# Side-chain replacements in a minibinder against a DUF1579 domain-containing protein

Target, a DUF1579 domain-containing protein from Acidobacteriota: MRSLFLVMLSLSGAGRLLALQSKEKPPASYSITLPPEPDFSAVDWLVGEWTGKTAGKDPQGEVRLTAAYDLGRRFMILREDVALPPTKTAPATRESWMAILEPRPSGQGFAMRAYSSTGFITRYDVAVKGGEIYFNQEGGEQPPPGWLFRRLLERVNDTEFSETVRVAPPDKPFFDYYTARLTRVMARKEAPAGSPPQTPERPPQPNAQPHK

Starting binder, 75 residues: MEEESPSSWREILSEIIQLLYDIVEELRKILASNEFNPKGKEELKKIIDELEELMRELAILFFAGPGEEEEEKEE

A model of the two together, with the target as the first chain:
């Protein structure tokens, strides 16, 4: 395939190469180039609209989450609404938050600042491992006093992920605050595996092969 | 040691949740001790599950804040 690279070079590549190489940088003054282009590829699957229910029996809570890029894909904006039904101990409640997921200046990893409907402002360190997104509280302008939050999003497949929110009371380890299973909202016919493939593809996937 | 009077319901809830956490941990130690037969273990597991659910419910109250219901007339 050597001809492919030669064609690129011999066509107008020389002019483009010169332009690329001749692009001068700003002087050493305070004129700074933009931050590197953010790489959201590890969390791109989260983009979209999702609805689900909290785990457990009895009245389940309802959850809605949206994630979308904004400002030229420099940031991802998350919003989540959680409606919990009344219990014998707690009344019906609604918690909402909006957040900005931002790349760190180093180009490695992310941070997120979340603003809740109760007025709390929490900052998270965000780590991604495969299909898992870990949000670990690292402070905030007004966090819940003495309590810590952690959030974990686990991708199950293209249309489903689980969310686990954990909290730690003062001087105690974390425990599960709630978990939820969210499904992508499909405006049209769905991702559904229902349809046979258009291409002669592959055998039927184990269909989530679930133990059930 | 001086006992601070709880100045707010939120502080009381936090202390209650901390106590519930300790109670659950002690009950888990009893499960691990193997002092109950299988039925007793199953009943104890149910009790632990109920206490953990109560902890979550109290945490919900703690985060929801005071008096939202009637105050929602807020506009």
């Amino acid at each position: 395939m050597r001809s492919l690279f030669l064609v690129m070079l011999s066509l107008s590549g020389a002019g483009r190469l010169l332009a690329l190489q001749s692009k001068e940088k700003p002087p050493a003054s305070y004129s700074i180039t933009l931050p590197p282009e953010p790489d959201f590829s590890a969390v791109d699957w989260l983009v979209g609209e999702w609805t689900g229910k909290t785990a457990g029996k009895d009245p389940q809570g309802e959850v809605r989450l949206t994630a979308a890029y904004d400002l030229g894909r420099r940031f991802m904006i998350l919003r989540e609404d959680v409606a919990l039904p009344p219990t014998k101990t707690a009344p019906a409640t609604r918690e909402s938050w909006m957040a900005i997921l931002e790349p760190r200046p180093s180009g490695q990893g992310f941070a997120m600042r979340a603003y809740s409907s109760t007025g709390f402002i929490t900052r998270y360190d965000v780590a991604v491992k495969g299909g898992e997104i870990y949000f670990n509280q690292e402070g905030g302008e007004q966090p819940p006093p003495g309590w810590l939050f952690r959030r974990l999003l686990e991708r199950v497949n293209d249309t489903e992920f689980s969310e686990t929110v954990r909290v730690a009371p003062p001087d105690k380890p974390f425990f599960d605050y709630y978990t939820a299973r969210l499904t992508r909202v499909m405006a049209r016919k769905e991702a559904p595996a229902g349809s046979p493939p258009q291409t002669p593809e592959r055998p039927p996937q184990p269909n989530a092969q679930p133990h059930k | 040691m001086e006992e601070e009077s709880p100045s707010s319901w939120r502080e009381i809830l936090s202390e209650i949740i901390q106590l519930l956490y300790d109670i659950v941990e002690e009950l888990r130690k009893i499960l691990a001790s193997n002092e109950f037969n299988p039925k007793g273990k199953e009943e104890l597991k149910k009790i632990i599950d109920e206490l953990e659910e109560l902890m979550r419910e109290l945490a919900i109250l703690f985060f929801a804040g005071p008096g939202e219901e009637e105050e929602e007339k807020e506009e």

Two binder helices cover a site made of strands and proline-rich loops. Helix 1 lies against target W147, P170, K172 and F175, while helix 2 spans the aromatic surface around target F149 and Y177 and the loop carrying T87 and T89. All structures and outcomes described here are computed rather than measured, with each effect judged at the modelled interface.

## 1. Y21D + I60Y + F62L + A64K

This round is predicted to be deleterious relative to the starting design, which remains the incumbent. Binder Y21 originally rests on target K172, P173 and F175, while I60, F62 and A64 meet target Y177, W147 and T93, respectively. The variant cannot be placed reliably. Losing two aromatic rings may matter, but no replacement is isolated.

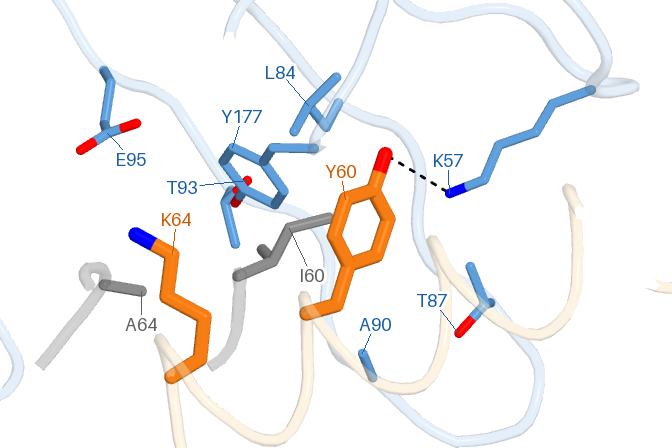
Binder I60Y + A64K near target L84, T93 and Y177, with old side chains in gray, new ones in orange and target residues in blue. Dashes in these pictures mark polar contacts in a single prediction; the text follows the consensus of the predictions, so the two can differ.

## 2. I17L + E57M + F63Y + A64Q

The prediction is strongly deleterious, and the set is discarded. Binder F63 sits among target P144, W147, F149, V167 and Y177, where an added hydroxyl may be hard to bury. Methionine also cannot reproduce the hydrogen bond from binder E57 to target T89. Without a dependable pose, both explanations are tentative.

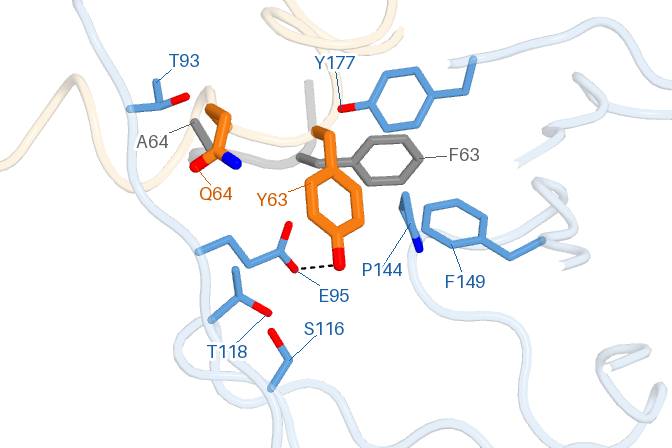
Binder F63Y + A64Q near target T93, P144, F149 and Y177.

## 3. L54A + E57A

Together these alanines are predicted to be deleterious, so the incumbent stands. Binder L54 and E57 both touch target T89, and E57 also reaches T87. Shortening both probably loosens the hold on this loop, although the variant's placement is uncertain.

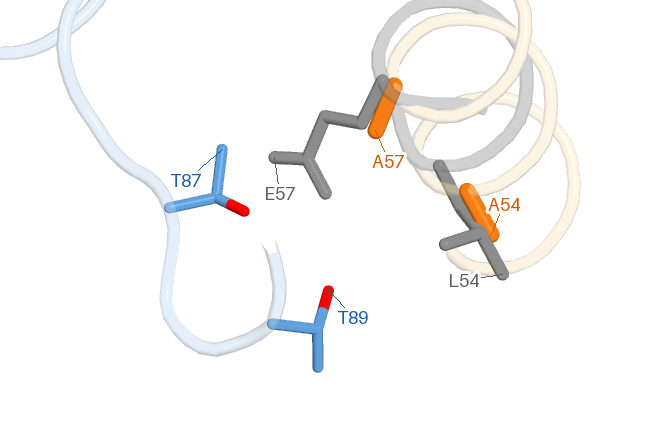
Binder L54A + E57A beside target T87 and T89.

## 4. K46R + I60R

This pair is predicted to be beneficial and is carried forward. Binder position 46 makes no lasting contact with either side chain, leaving R60 the likelier contributor. Arginine retains isoleucine's packing on target L84 and Y177 but not T93; its long aliphatic stem and polar tip may suit the edge of a hydrophobic patch. Binder G65 gains a backbone hydrogen bond to target R94, while E57 loses its packing on target T89.

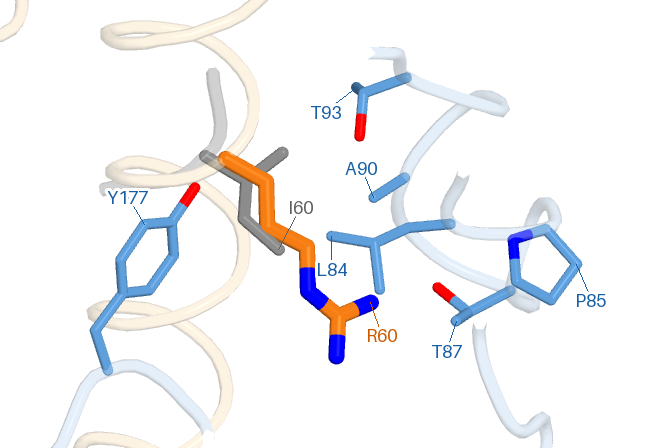
Binder I60R among target L84, P85, T93 and Y177.

## 5. Y21W + E57N + A64N + G65Q

The round is predicted to be neutral and is not adopted. Binder W21 keeps tyrosine's partners, and N57 preserves hydrogen bonds to target T87 and T89. New bonds from binder N64 to target E95 and from R60 to the target P85 backbone may offset the lost bond to target R94.

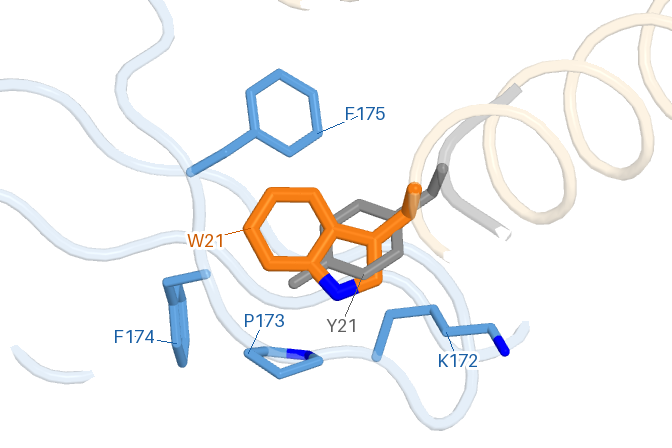
Binder Y21W against target K172, P173 and F175.

## 6. M55W + A59L + R60N + F62W

A strongly deleterious effect is predicted, and the incumbent is kept. Binder M55, A59 and F62 already lie against target F175, Y177 and W147, respectively, so enlarging all three may crowd the interface. Asparagine also lacks the reach of R60. No reliable pose is available to distinguish these possibilities.

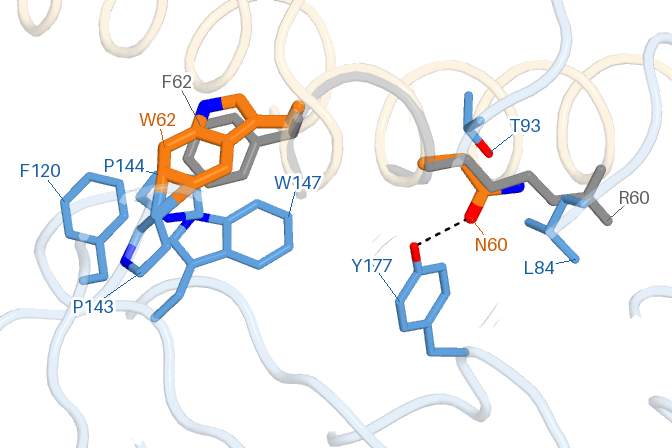
Binder R60N + F62W near target L84, P144, W147 and Y177.

## 7. E57S + A64Q

These replacements are neutral in the prediction and are set aside. Binder S57 hydrogen-bonds to target T87 and touches T89, while Q64 stays on target T93. As in round 5, a bond to target P85 appears as the one to R94 disappears. Binder position 57 seems to tolerate several polar side chains.

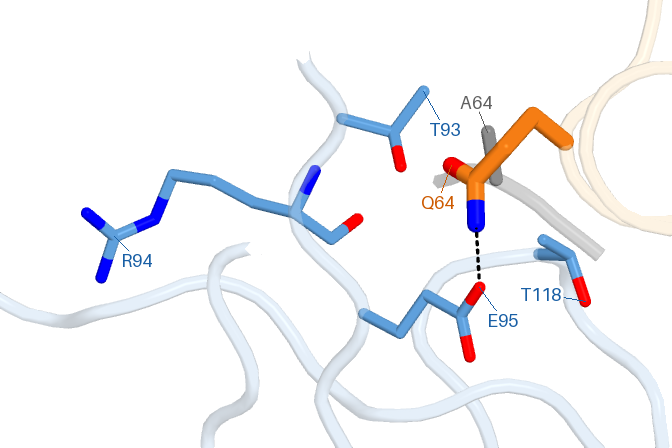
Binder A64Q beside target T93, R94 and E95.

## 8. I17V + E53R

Predicted to be beneficial, this pair gives the new incumbent. Although smaller, binder V17 adds target P169 and F175 to its W147 contact. R53 forms a salt bridge with target D58, replacing a glutamate that shared that residue's charge. Binder R56 also pairs with D58, A59 reaches target W147, and Q18 bonds to the target P170 backbone. Closer seating and complementary charge may both contribute.

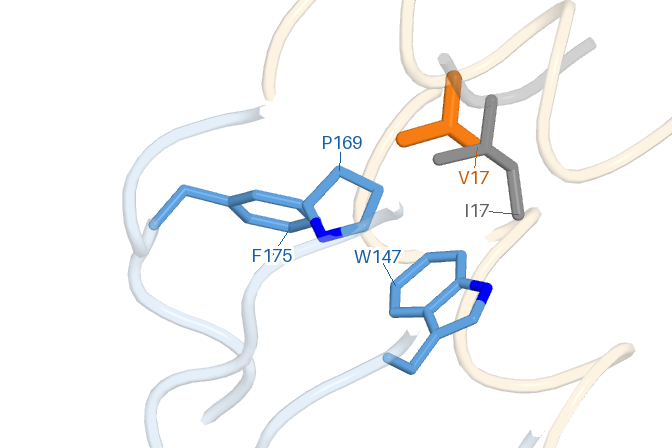
Binder I17V among target W147, P169 and F175.

## 9. Y21F + D22G

The predicted effect is neutral, leaving the incumbent in place. Binder F21 still covers target K172, P173 and F175, suggesting that the ring matters more than the hydroxyl. G22 gives up the salt bridge to target K172, and binder Q18 loses its bond to target P170, with no evident net cost.

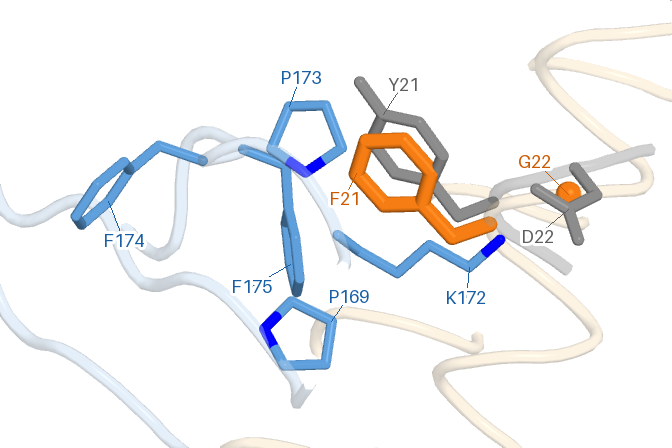
Binder Y21F + D22G near target K172, P173 and F175.

## 10. A59Q + P66A

This combination is predicted to be strongly deleterious and is dropped. Binder Q59 keeps target W147 and Y177 and adds F175, while A66 loses only a glancing contact with target S117. Binder Q18 loses its bond to target P170, but that also happens in neutral round 9. The contacts alone do not explain the result; burying a polar amide among aromatic rings is one possible cause.

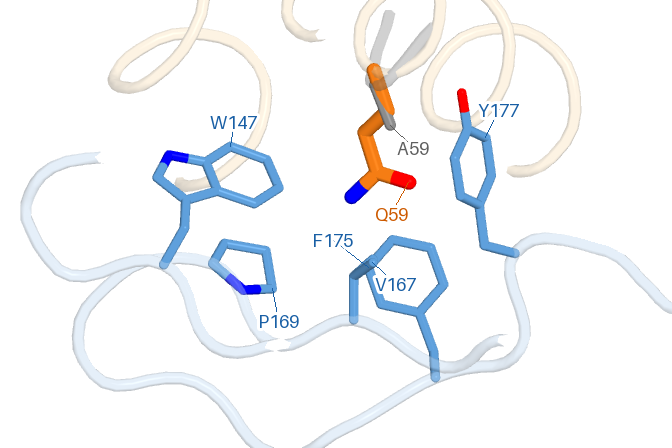
Binder A59Q among target W147, F175 and Y177.

## 11. S14T + G65A + P66Y + E70R

The set is predicted to be beneficial, and all four replacements are retained. The binder shifts, with Y66 now lying on target F120, P144 and P145, and the previously unengaged R70 bonding to the target G119 backbone. Binder T14 keeps serine's hydrogen bond to target W147 and adds packing, while F63 gains target F120. The broader nonpolar coverage plausibly outweighs the losses, which include the bond from binder position 65 to target R94.

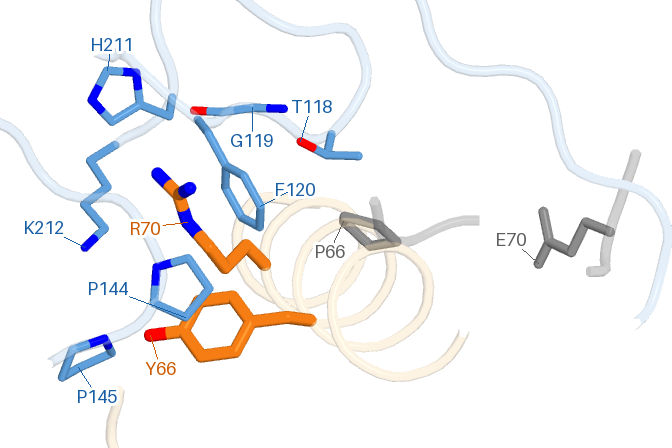
Binder P66Y + E70R near target G119, F120, P144 and P145, with the old binder superimposed on the new pose.

## 12. V17L + R60F + F62H + F63R

Here the prediction is strongly deleterious, and nothing is kept. F63R introduces a charge where the binder faces a hydrophobic pocket, and R60F removes the group that hydrogen-bonds to target P85, P91 and T93. Either could be costly, but the new arrangement is too uncertain to assign a cause.

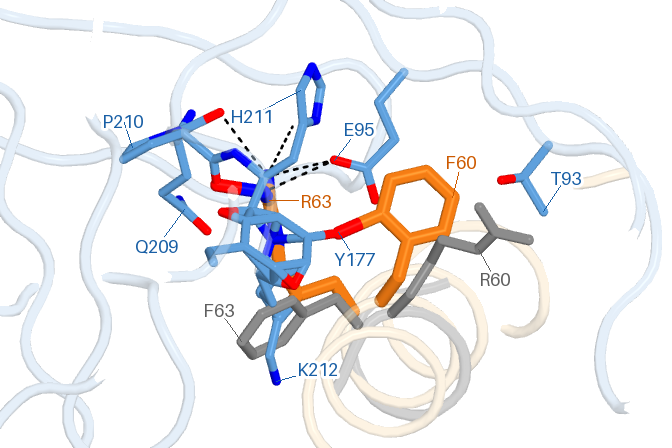
Binder R60F + F63R near target T93, E95 and Y177.

## 13. R10F + F62A + G67A + E75Q

A beneficial effect is predicted, and this variant becomes the incumbent. Binder F10 packs against target P144, P145 and W147, where arginine had no stable contact, while A62 relinquishes P144 and W147. A ring from helix 1 thus appears to take over from one on helix 2. Binder A67 settles on target T118 and F120, E57 and L61 gain packing on target T89, and Q75 remains unengaged.

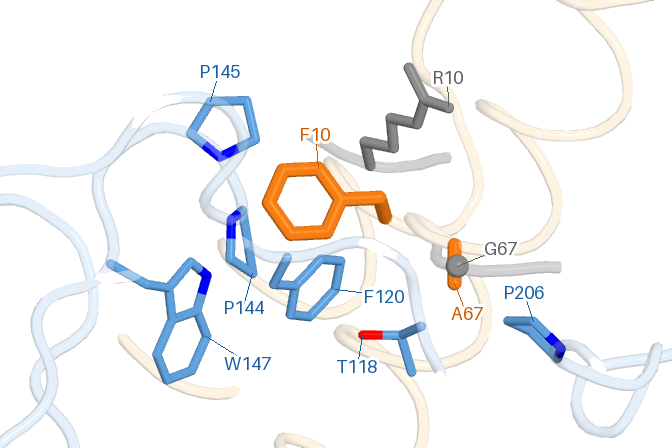
Binder R10F + G67A near target T118, F120, P144, P145 and W147.

## 14. Q18F + R53K + R56K + A62E

The round is predicted to be strongly deleterious and is rejected. Although charge is conserved at binder positions 53 and 56, neither lysine holds target D58. Binder F18 loses the hydrogen bond to target P170. E62 places a carboxylate against target P144 and W147, possibly displacing binder F10, which loses target P145 and W147. These effects cannot be separated.

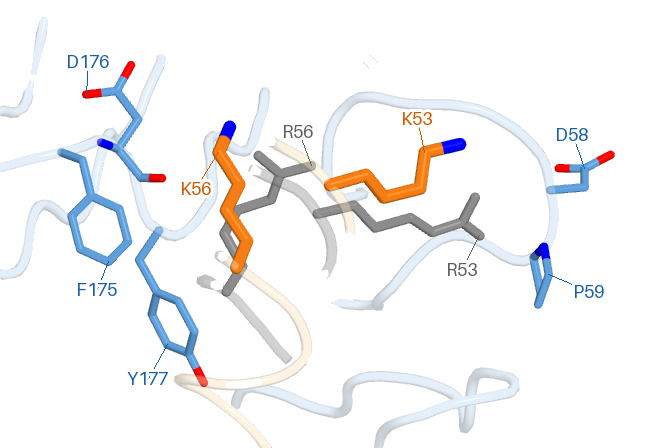
Binder R53K + R56K near target D58, D176 and Y177.

## 15. E50D + L54I

This pair is predicted to be neutral, so the incumbent is unchanged. Binder position 50 has no consistent partner, and I54 loses leucine's contact with target T89. That contact appears dispensable here, hinting that E57A may be the costlier replacement in round 3.

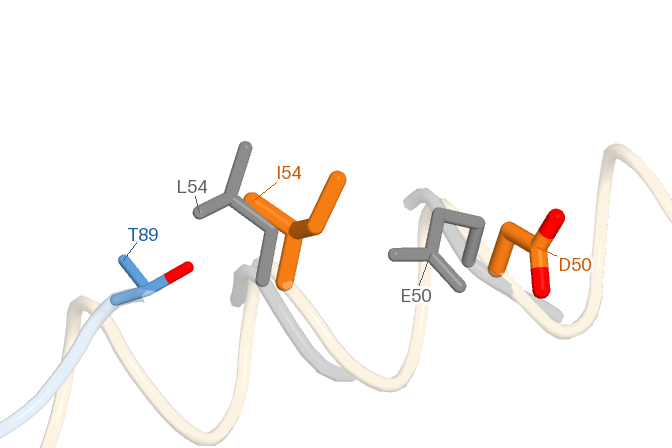
Binder E50D + L54I with target T89.

## 16. R28K + E50D

The outcome is predicted to be neutral, and neither replacement is kept. Both conserve charge at binder positions that form no persistent target contact before or after.

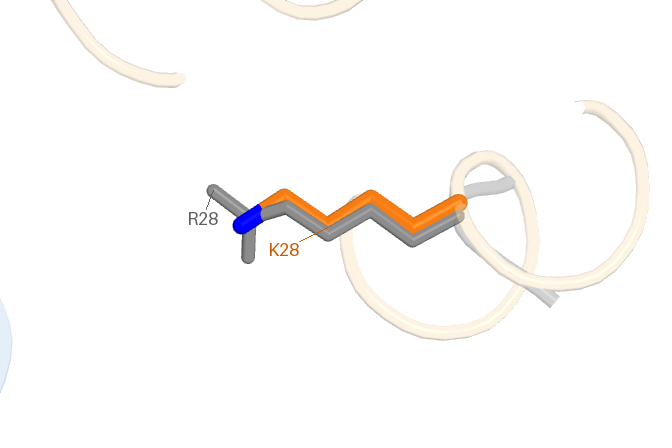
Binder R28K, with no target residue close enough to be drawn.

## The resulting design and what the target favors

The best design overall comes from round 13 and includes the replacements of rounds 4, 8 and 11. Its interface is confidently modelled and is predicted to be far better than that of the starting design.

Final binder: MEEESPSSWFEILTEIVQLLYDIVEELRKILASNEFNPKGKEELKRIIDELERLMRELARLAFAAYAEEREEKEQ

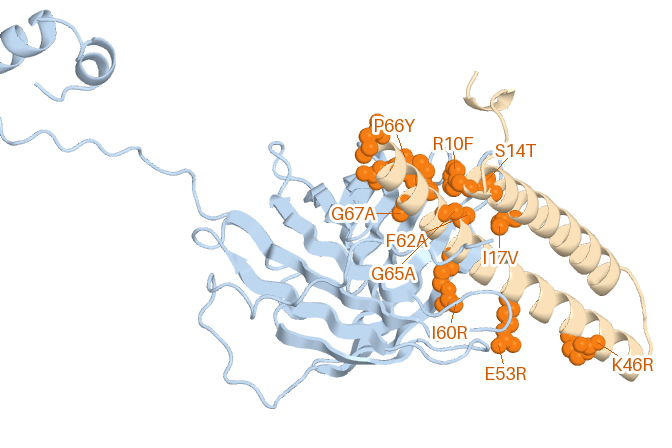
The final complex, with the target in pale blue, the binder in pale orange and side chains that differ from the start as orange spheres.

The predictions favor a hydrophobic core around target W147, F175 and Y177, with phenylalanine at binder position 63 and compact V17 and A59 alongside. Aromatic rings at binder positions 10 and 66 cover target P144 and P145, supported by T14 and A67, while position 21 tolerates tyrosine, phenylalanine or tryptophan.

Around this core, they favor arginines at binder positions 53 and 56 facing target D58, and at 60 and 70 for hydrogen bonds to the target backbone. Binder Q18 supplies another such bond, and position 57 suits a polar partner for target T87 and T89.

Disfavored designs put polar or charged groups at binder position 63, enlarge A59, place an acid at 62 or exchange the arginines facing target D58 for lysines. Because every round combines replacements, these preferences for individual positions remain inferences.